Side-chain requirements of a minibinder against GfcB/YjbF

An exposed β-strand edge poses a mixed chemical problem: a binder must satisfy backbone hydrogen bonds while accommodating the hydrophobic and charged side chains on either side. Here the site belongs to the group 4 capsule polysaccharide lipoprotein GfcB/YjbF of Panacagrimonas perspica. All structures and outcomes below are computed, and none comes from a binding measurement.

Target sequence: MGSVGLMSDTLALVGKGKGKGYPRTRDEVTALPYAQLGLGRGGLEGPRGILVLADVLGEELVWISGNRVHIVTLRGRVVRTTGLHSDFAGTSFRGEDLWDLTDPARAALSATSLERIVRIEPGQAPAVKMSSLFAADGEERIEILGEAIDTIRYREEIDVPEWRWKAVNQWWLDPRTRMAWRSVQHLTPDQPPLLLEILKRPA

Starting binder, 77 residues: MDQKFINILVEFAIEGLEKGDKVKDTFLFTDEDIEEIKKRIKEKEPNLKFKIIYKIYAKKGDEYYASLIIELEDENQ

The two are predicted to dock like this:
């Protein structure tokens, strides 16, 4: 079993919850002039924090908090992090990710796979290979800070043989743009999955 | 960059290129790292015609943040 460092990171992201457990209401989020990402650890009933969009590096979005947690997403997928118990220092991709499933016929086939090499820090751990299989998982109307959003769900079944570890990511994509409104992403077996929700879209 | 890690990236890239996939990297690379990756792909698979595309987003000390795309060339040059 891993260390308890993740609990410290979770506490650093916790604000006093408002709305669905976030430290800002929908009106407060809307009034602020920047994109905002909801980040939750420990499931729906755990505390949630808000990260702000601080930088855009090509297609990569850099989200930061006041407690030095940084999360970098590529089309909603976490590809780099700083300040977690175990961080992604970088990701290499081969195959198709969810944004490549814009063709409805391919999405219906549910045969898409993604291979990743992820470097984990701290330490000098070698690269870790992660395999993913995607399957469409129905439609769902979700609510984020009082806003109802129609989505298409996908499951991502992750297999990491090197760690004897399997996990299931969940994705809620916009049916038109395929932007990920919500996701639950497992990074490593020694920390809980991250809940990510778009609270205010980038301009 | 660690030599064992570079070999892992090279093998991963070769597997992708052989399937016709684009291989995207978000790791920090120096110019020396990029040239070493290119060299090793050419050494291991001399018949593959490929290109490496990158953007340098930021310089952090001697390190760069870059998207790195490795893909087959379409032209026979």
């Amino acid at each position: 079993m891993g260390s308890v460092g993740l609990m410290s990171d979770t506490l650093a992201l916790v604000g006093k919850g408002k709305g669905k457990g976030y430290p800002r209401t929908r009106d407060e989020v809307t009034a602020l002039p920047y994109a905002q990402l909801g980040l939750g650890r420990g499931g729906l009933e755990g505390p949630r924090g808000i990260l702000v969009l601080a930088d855009v590096l090509g297609e990569e979005l850099v989200w930061i908090s006041g407690n030095r947690v940084h999360i970098v997403t590529l089309r909603g997928r976490v590809v780099r992090t700083t300040g977690l118990h175990s961080d992604f220092a970088g990701t290499s991709f081969r195959g198709e990710d969810l944004w490549d499933l814009t063709d409805p016929a391919r999405a219906a086939l549910s045969a898409t796979s993604l291979e990743r090499i992820v470097r984990i820090e701290p330490g000098q751990a070698p690269a870790v290979k992660m395999s993913s299989l995607f399957a469409a998982d129905g439609e769902e109307r979700i609510e984020i800070l009082g806003e109802a959003i129609d989505t298409i769900r996908y499951r991502e079944e992750i297999d990491v043989p090197e760690w004897r570890w399997k996990a299931v990511n969940q994705w809620w994509l916009d049916p038109r743009t395929r932007m990920a409104w919500r996701s639950v992403q497992h990074l490593t077996p020694d920390q809980p999955p991250l809940l990510l929700e778009i609270l205010k879209r980038p301009a | 960059m660690d030599q064992k890690f570079i070999n892992i990236l090279v093998e991963f890239a070769i597997e992708g290129l052989e399937k016709g996939d684009k291989v995207k990297d978000t790791f920090l690379f120096t110019d020396e790292d990029i040239e070493e990756i290119k060299k090793r792909i050419k050494e291991k698979e001399p018949n593959l015609k490929f290109k490496i595309i990158y953007k340098i987003y930021a310089k952090k000390g001697d390190e760069y943040y870059a998207s790195l795309i490795i893909e087959l060339e379409d032209e026979n040059q």

In the starting model, binder Lys24 and Thr26, on the first strand, pair with the backbone of target Phe93 and Thr91. The binder's first helix lays Phe5, Ile8 and Phe12 across a surface that includes target Ile117, Arg119 and Ala127, while binder Glu15 forms a salt bridge with target Arg94. Each variant mutates the current lead, the best binder so far, beginning with this design.

1. Ile8 to Leu, in the first helix, leaves the calculated ranking about the same. Both isomers rest against target Ile117 and Ala127, which suggests that this hydrophobic patch is indifferent to where the side chain branches. The starting design remains the current lead.

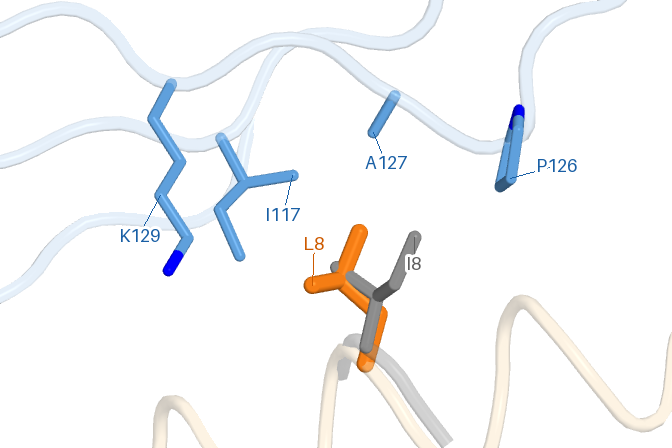
Ile8 to Leu, with the old side chain in gray, the new one in orange, and target Ile117, Pro126, Ala127 and Lys129 in blue. Dashes in these pictures mark polar contacts in a single prediction; some don't hold up in repeat predictions, and the text doesn't count them.

2. Thr26 to Tyr, on the first strand, is favored by the calculation. The backbone pairing with target Thr91 survives, although a further hydrogen bond to Thr91 and one to target Arg80 disappear. The ring keeps contact with target Glu60 and reaches Leu74 and Phe93, so covering hydrophobic surface may outweigh the lost bonds. Elsewhere, binder Tyr65 meets target Arg80, and binder Phe27 leaves target Arg119. This variant becomes the current lead.

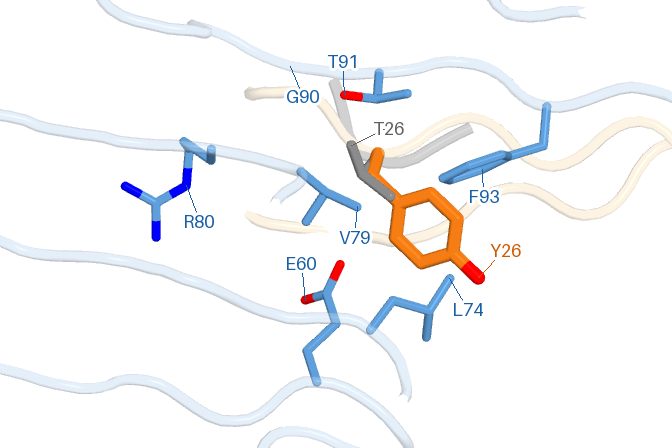
Thr26 to Tyr among target Glu60, Leu74, Arg80, Thr91 and Phe93.

3. Glu15 to Trp, Asp21 to Gln, Lys24 to Phe and Tyr57 to Ile are together strongly disfavored. In the current lead, Glu15 forms salt bridges with target Arg94 and Lys129, and the loop residue Asp21 also touches Arg94. Removing both acids may weaken charge complementarity, but the variant cannot be placed reliably on the target, and no single mutation can be blamed.

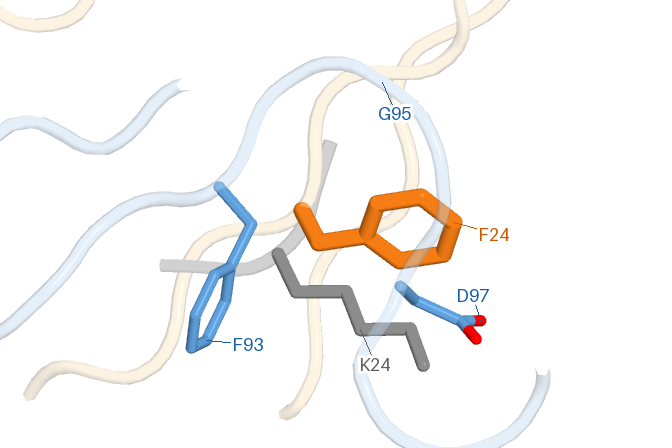
Lys24 to Phe near target Phe93, Gly95 and Asp97.

4. Lys24 to Tyr, on the first strand, is disfavored by the calculation. Tyrosine keeps the backbone pairing with target Phe93, leans against that residue and adds a backbone hydrogen bond to target Ser92. Binder Lys4 reaches target Pro126, while binder Asp21 loses target Arg94. These changes, mostly gains, do not readily explain the result.

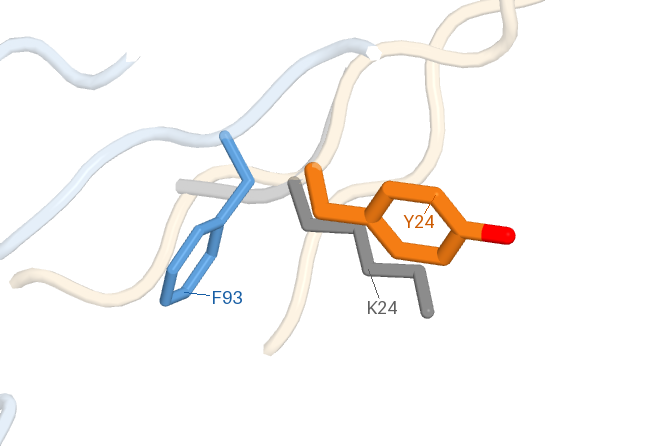
Lys24 to Tyr beside target Phe93.

5. For Met1 to Val, at the binder's amino terminus, the calculation is strongly unfavorable. Either residue only grazes target Arg119. The variant even adds contact between binder Phe5 and target Pro126, and a backbone hydrogen bond from binder Phe12 to target Arg94. The interface offers no evident cause for so large a penalty.

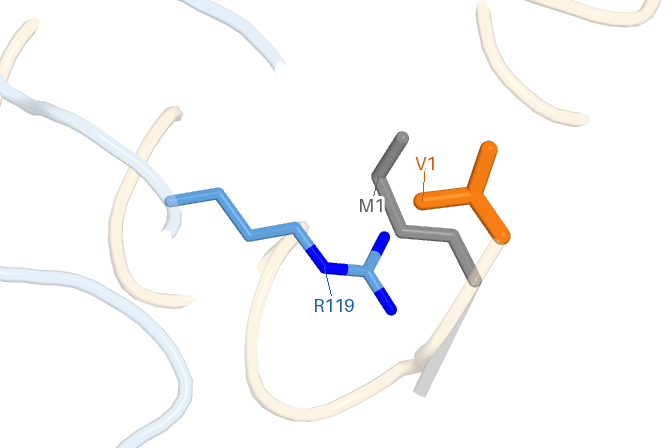
Met1 to Val near target Arg119.

6. Tyr57 to Phe, in a binder loop, is neither favored nor disfavored. Both rings lie against target Leu57 and Gly58, so the hydroxyl appears dispensable for this contact. The current lead keeps its tyrosine.

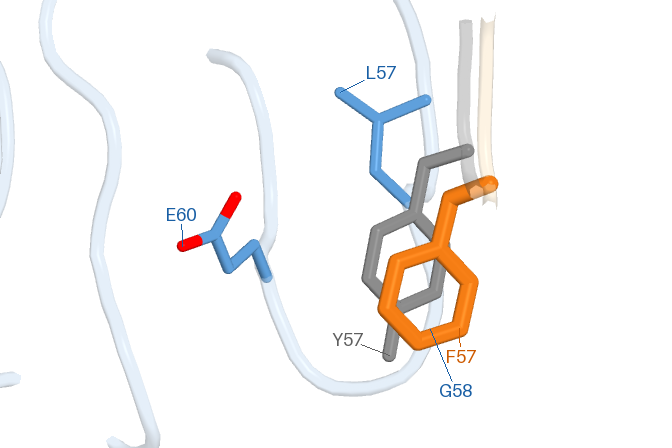
Tyr57 to Phe with target Leu57, Gly58 and Glu60.

7. Asp25 to Ser, on the first strand, makes little difference to the calculation. Serine preserves the hydrogen bond to target Ser92, and binder Phe12 gains a backbone hydrogen bond to target Arg94. A negative charge seems unnecessary beside this neutral serine of the target. The mutation is not carried forward.

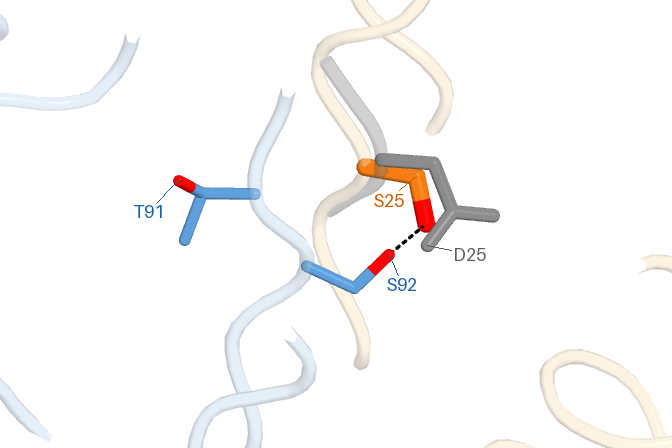
Asp25 to Ser alongside target Thr91 and Ser92.

8. Combining Gly16 to Trp, Asp21 to Tyr, Lys24 to Trp and Asp25 to Thr gives a heavily disfavored variant. The original residues run from the first helix into the first strand, along target Ser92 to Arg94, with Gly16 making only marginal contact. Three new aromatic side chains could crowd this region or disturb the binder's fold, but without a dependable model of the complex this is conjecture.

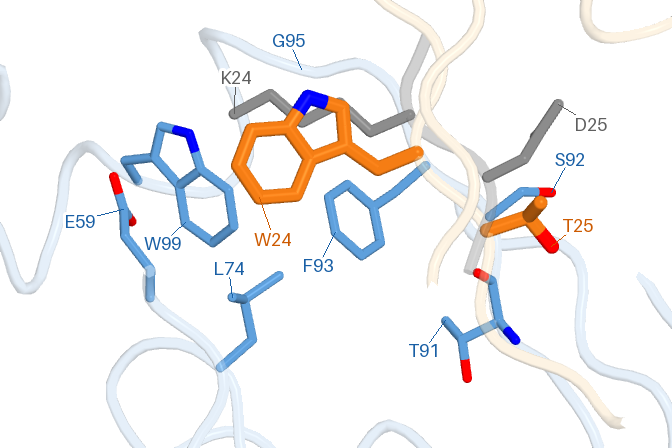
Lys24 to Trp and Asp25 to Thr near target Leu74, Thr91, Ser92, Phe93 and Trp99.

9. Phe12 to Leu, Gly16 to Trp, Phe27 to Leu and Tyr57 to Arg are, as a set, strongly disfavored by the calculation. In the current lead, Phe12 spans target Ser92 to Arg94 and Glu115 to Ile117, while Phe27 covers target Gly90 to Ser92. Losing both flat rings is a plausible cost, although the new binding geometry is uncertain and the four effects cannot be separated.

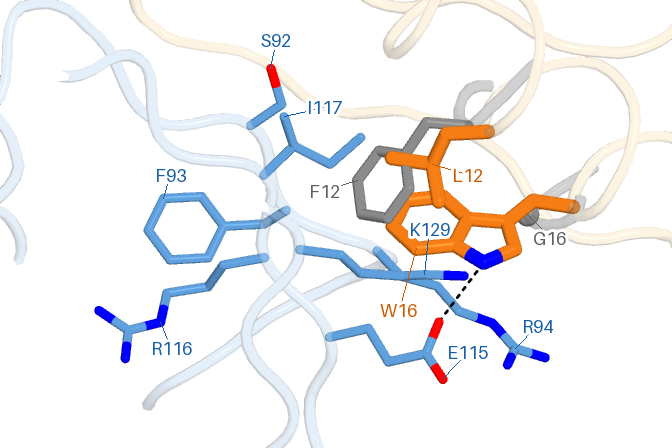
Phe12 to Leu and Gly16 to Trp facing target Ser92, Phe93, Arg94, Glu115 and Ile117.

10. Phe12 to Tyr, alone in the first helix, is disfavored by a wide margin. Tyrosine forms hydrogen bonds to the backbone of target Arg94 and Glu115 but gives up packing against Glu115, Arg116 and Lys129. Binder Asp21 gains a salt bridge with target Arg94, and binder Tyr26 loses target Glu60. In this background, the new polar bonds may fail to repay the lost packing and the cost of stripping water from a hydroxyl.

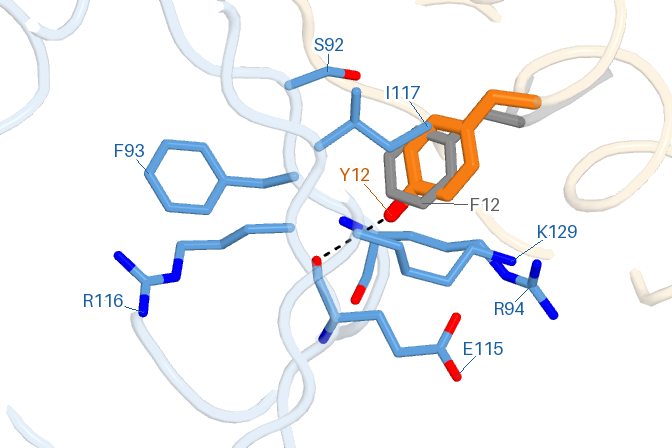
Phe12 to Tyr amid target Phe93, Arg94, Glu115, Arg116, Ile117 and Lys129.

11. Lys24 to Arg is strongly disfavored. The strand still pairs with target Phe93, and arginine adds packing on that residue, a hydrogen bond to the backbone of target Gly95 and a salt bridge with target Asp100. The contacts leave the penalty unexplained, a reminder that extra modelled interactions need not improve a design.

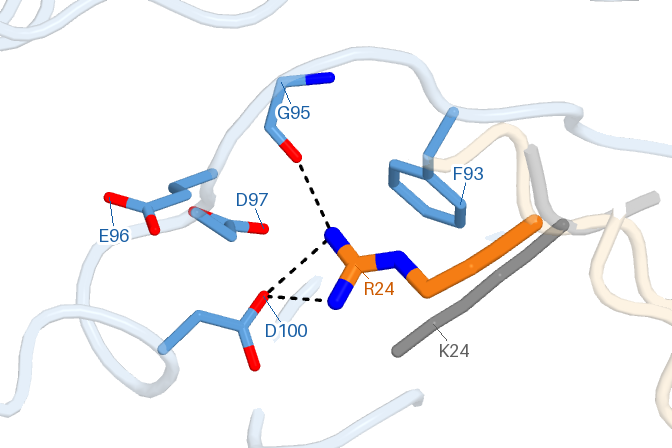
Lys24 to Arg with target Phe93, Gly95 and Asp100.

12. Changing Glu15 to Ala, in the first helix, is sharply disfavored by the calculation. The salt bridges to target Arg94 and Lys129 vanish, and the short methyl group scarcely reaches Arg94. Binder Asp2 also loses its salt bridge with target Arg119. This single mutation suggests that an acid is valuable opposite the target's basic patch.

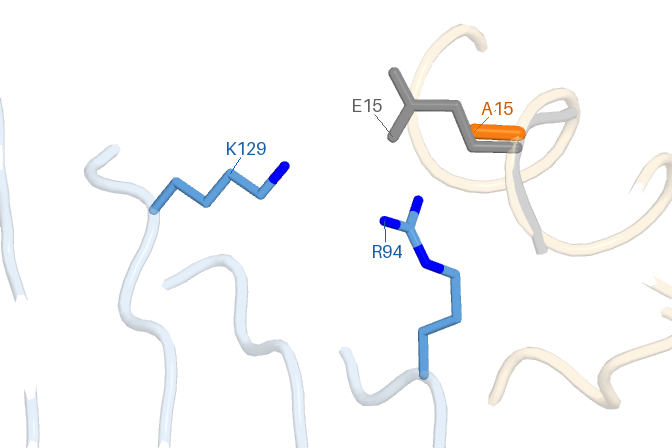
Glu15 to Ala opposite target Arg94 and Lys129.

13. Phe27 to Pro, on the first strand, is disfavored. Phenylalanine covers target Gly90, Thr91 and Ser92, whereas proline holds no persistent contact. Neighboring binder Tyr26 loses its backbone pairing with target Thr91, consistent with proline's poor fit in β-strands, and the salt bridge from binder Asp2 to target Arg119 breaks. New contacts along the binder's helix apparently do not compensate.

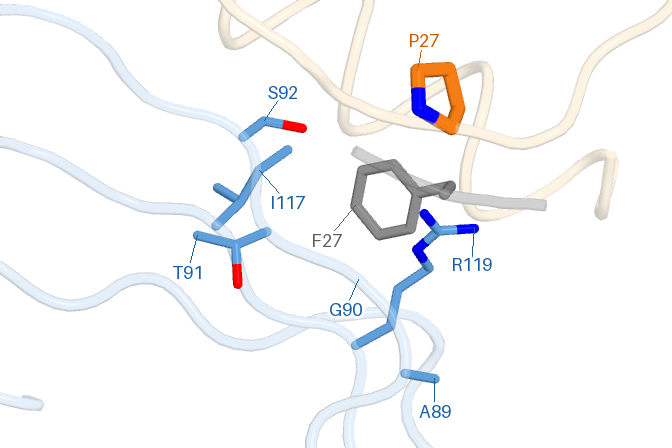
Phe27 to Pro beside target Gly90, Thr91, Ser92 and Ile117.

14. With Ile8 to Met, Phe12 to Tyr, Asp25 to Ser and Tyr57 to Asp, the variant ranks about level with the current lead. Met8 extends the helix contact to target Val128 and Lys129, Tyr12 bonds to the backbone of target Ser92, Arg94 and Glu115, and Ser25 keeps the hydrogen bond to Ser92. Asp57 trades loop packing for a potentially repulsive position near target Glu60. The other mutations seem to offset the penalty of Tyr12 alone, though which is responsible is unresolved. None is carried forward.

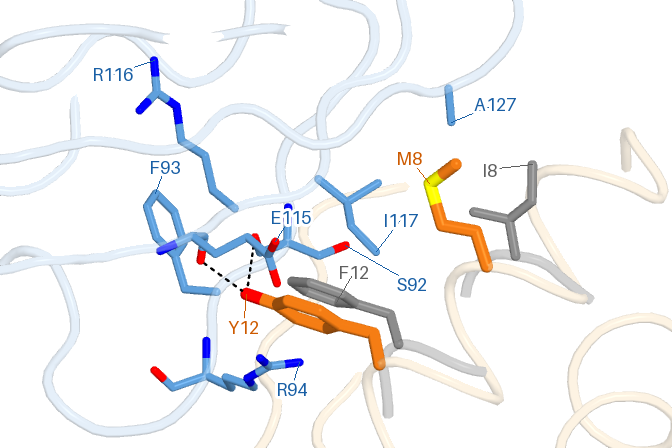
Phe12 to Tyr and Ile8 to Met against target Ser92, Arg94, Glu115, Ile117 and Ala127.

15. Phe5 to Ile, Glu15 to Trp, Asp21 to Gln and Tyr65 to Glu are jointly disfavored by a large margin. The mutations replace the rings that meet target Arg119 and Ala127 (Phe5) and Arg80 (Tyr65, on the third strand), along with both acids near target Arg94. No trustworthy complex emerges. Losing Glu15 may contribute, as variant 12 suggests, but its share is unknown.

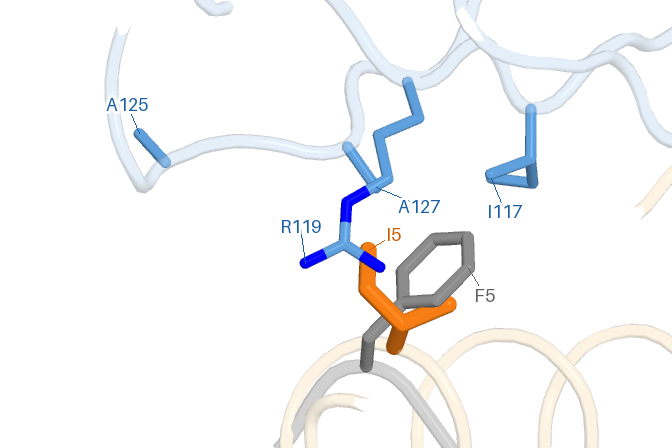
Phe5 to Ile, laid onto the earlier design's pose, near target Ile117, Arg119, Ala125 and Ala127.

16. Asp21 to Gln, Lys24 to Tyr, Asp25 to Phe and Tyr57 to Ala are together favored by the calculation. Tyr24 retains the backbone pairing, lies against target Glu60, Leu74 and Phe93, and forms a hydrogen bond with Glu60. Binder Tyr26 cedes Leu74 and Phe93 and picks up target Val72. Gln21 still touches target Arg94, Phe25 replaces the hydrogen bond to target Ser92 with packing, and Ala57 keeps target Leu57 but loses Gly58. The two tyrosines may cover the hydrophobic patch more fully, yet Tyr24 alone is disfavored, so the credit belongs to the combination. All four mutations enter the current lead.

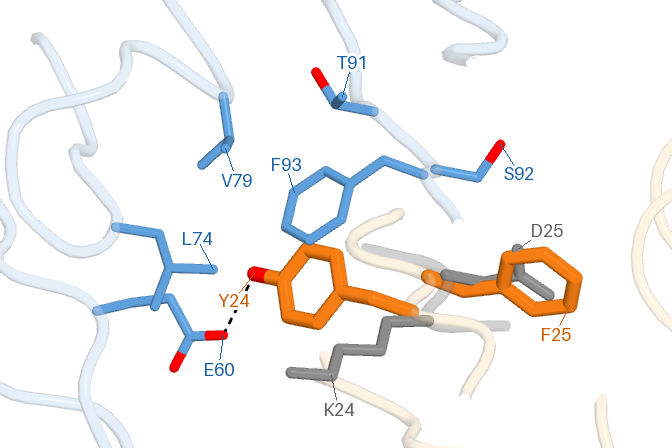
Lys24 to Tyr and Asp25 to Phe with target Glu60, Leu74, Ser92 and Phe93.

17. Val23 to Ala, on the first strand, is disfavored relative to this new lead. Neither residue does more than brush target Phe93 and Arg94. However, binder Tyr24 loses its hydrogen bond and packing with target Glu60, and binder Tyr26 returns to target Leu74 and Phe93. Valine, which suits β-strands, may therefore act indirectly by holding its neighbors in position, and it is retained.

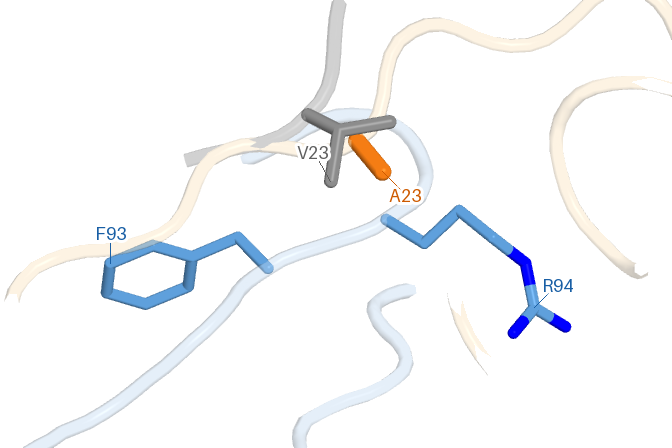
Val23 to Ala near target Phe93 and Arg94.

The best design overall is variant 16, which the calculation strongly favors over the start and models with a confident interface. It carries Asp21 to Gln, Lys24 to Tyr, Asp25 to Phe, Thr26 to Tyr and Tyr57 to Ala.

Final binder: MDQKFINILVEFAIEGLEKGQKVYFYFLFTDEDIEEIKKRIKEKEPNLKFKIIYKIAAKKGDEYYASLIIELEDENQ

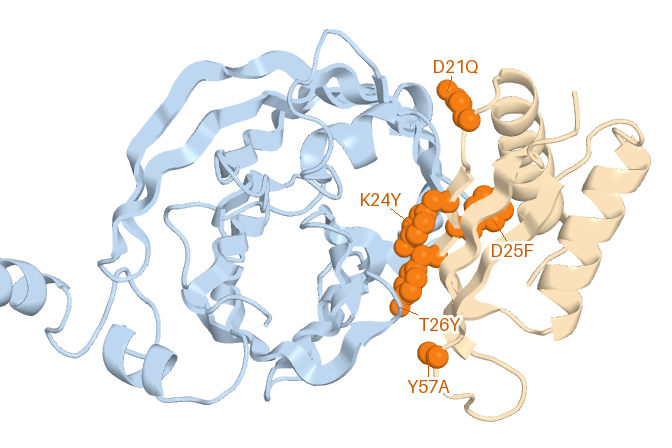
The whole final complex, with the target in pale blue, the binder in pale orange and side chains that differ from the start as orange spheres.

The predictions favor a binder whose strand pairs with target Phe93 and Thr91 through positions 24 and 26, supported by Val23 and Phe27. Tyrosine suits position 26, facing target Glu60 and its hydrophobic surroundings, whereas tyrosine at 24 is favored only alongside Gln21, Phe25 and Ala57 among the variants tried. On the helix, the preferred residues are phenylalanine at 12, between target Arg94 and Ile117, and glutamate at 15, opposite Arg94. There is more freedom at binder position 8, which accepts isoleucine or leucine, and at 25 and 57.

The calculation argues against proline at 27, alanine at 15 or 23, arginine at 24, an unaccompanied tyrosine at 12 and, for unclear reasons, valine at 1. Every combination placing tryptophan at 15 or 16 is also disfavored. Predicted gains come with broader aromatic contact along the strand while its backbone pairing and the salt bridge to target Arg94 stay intact.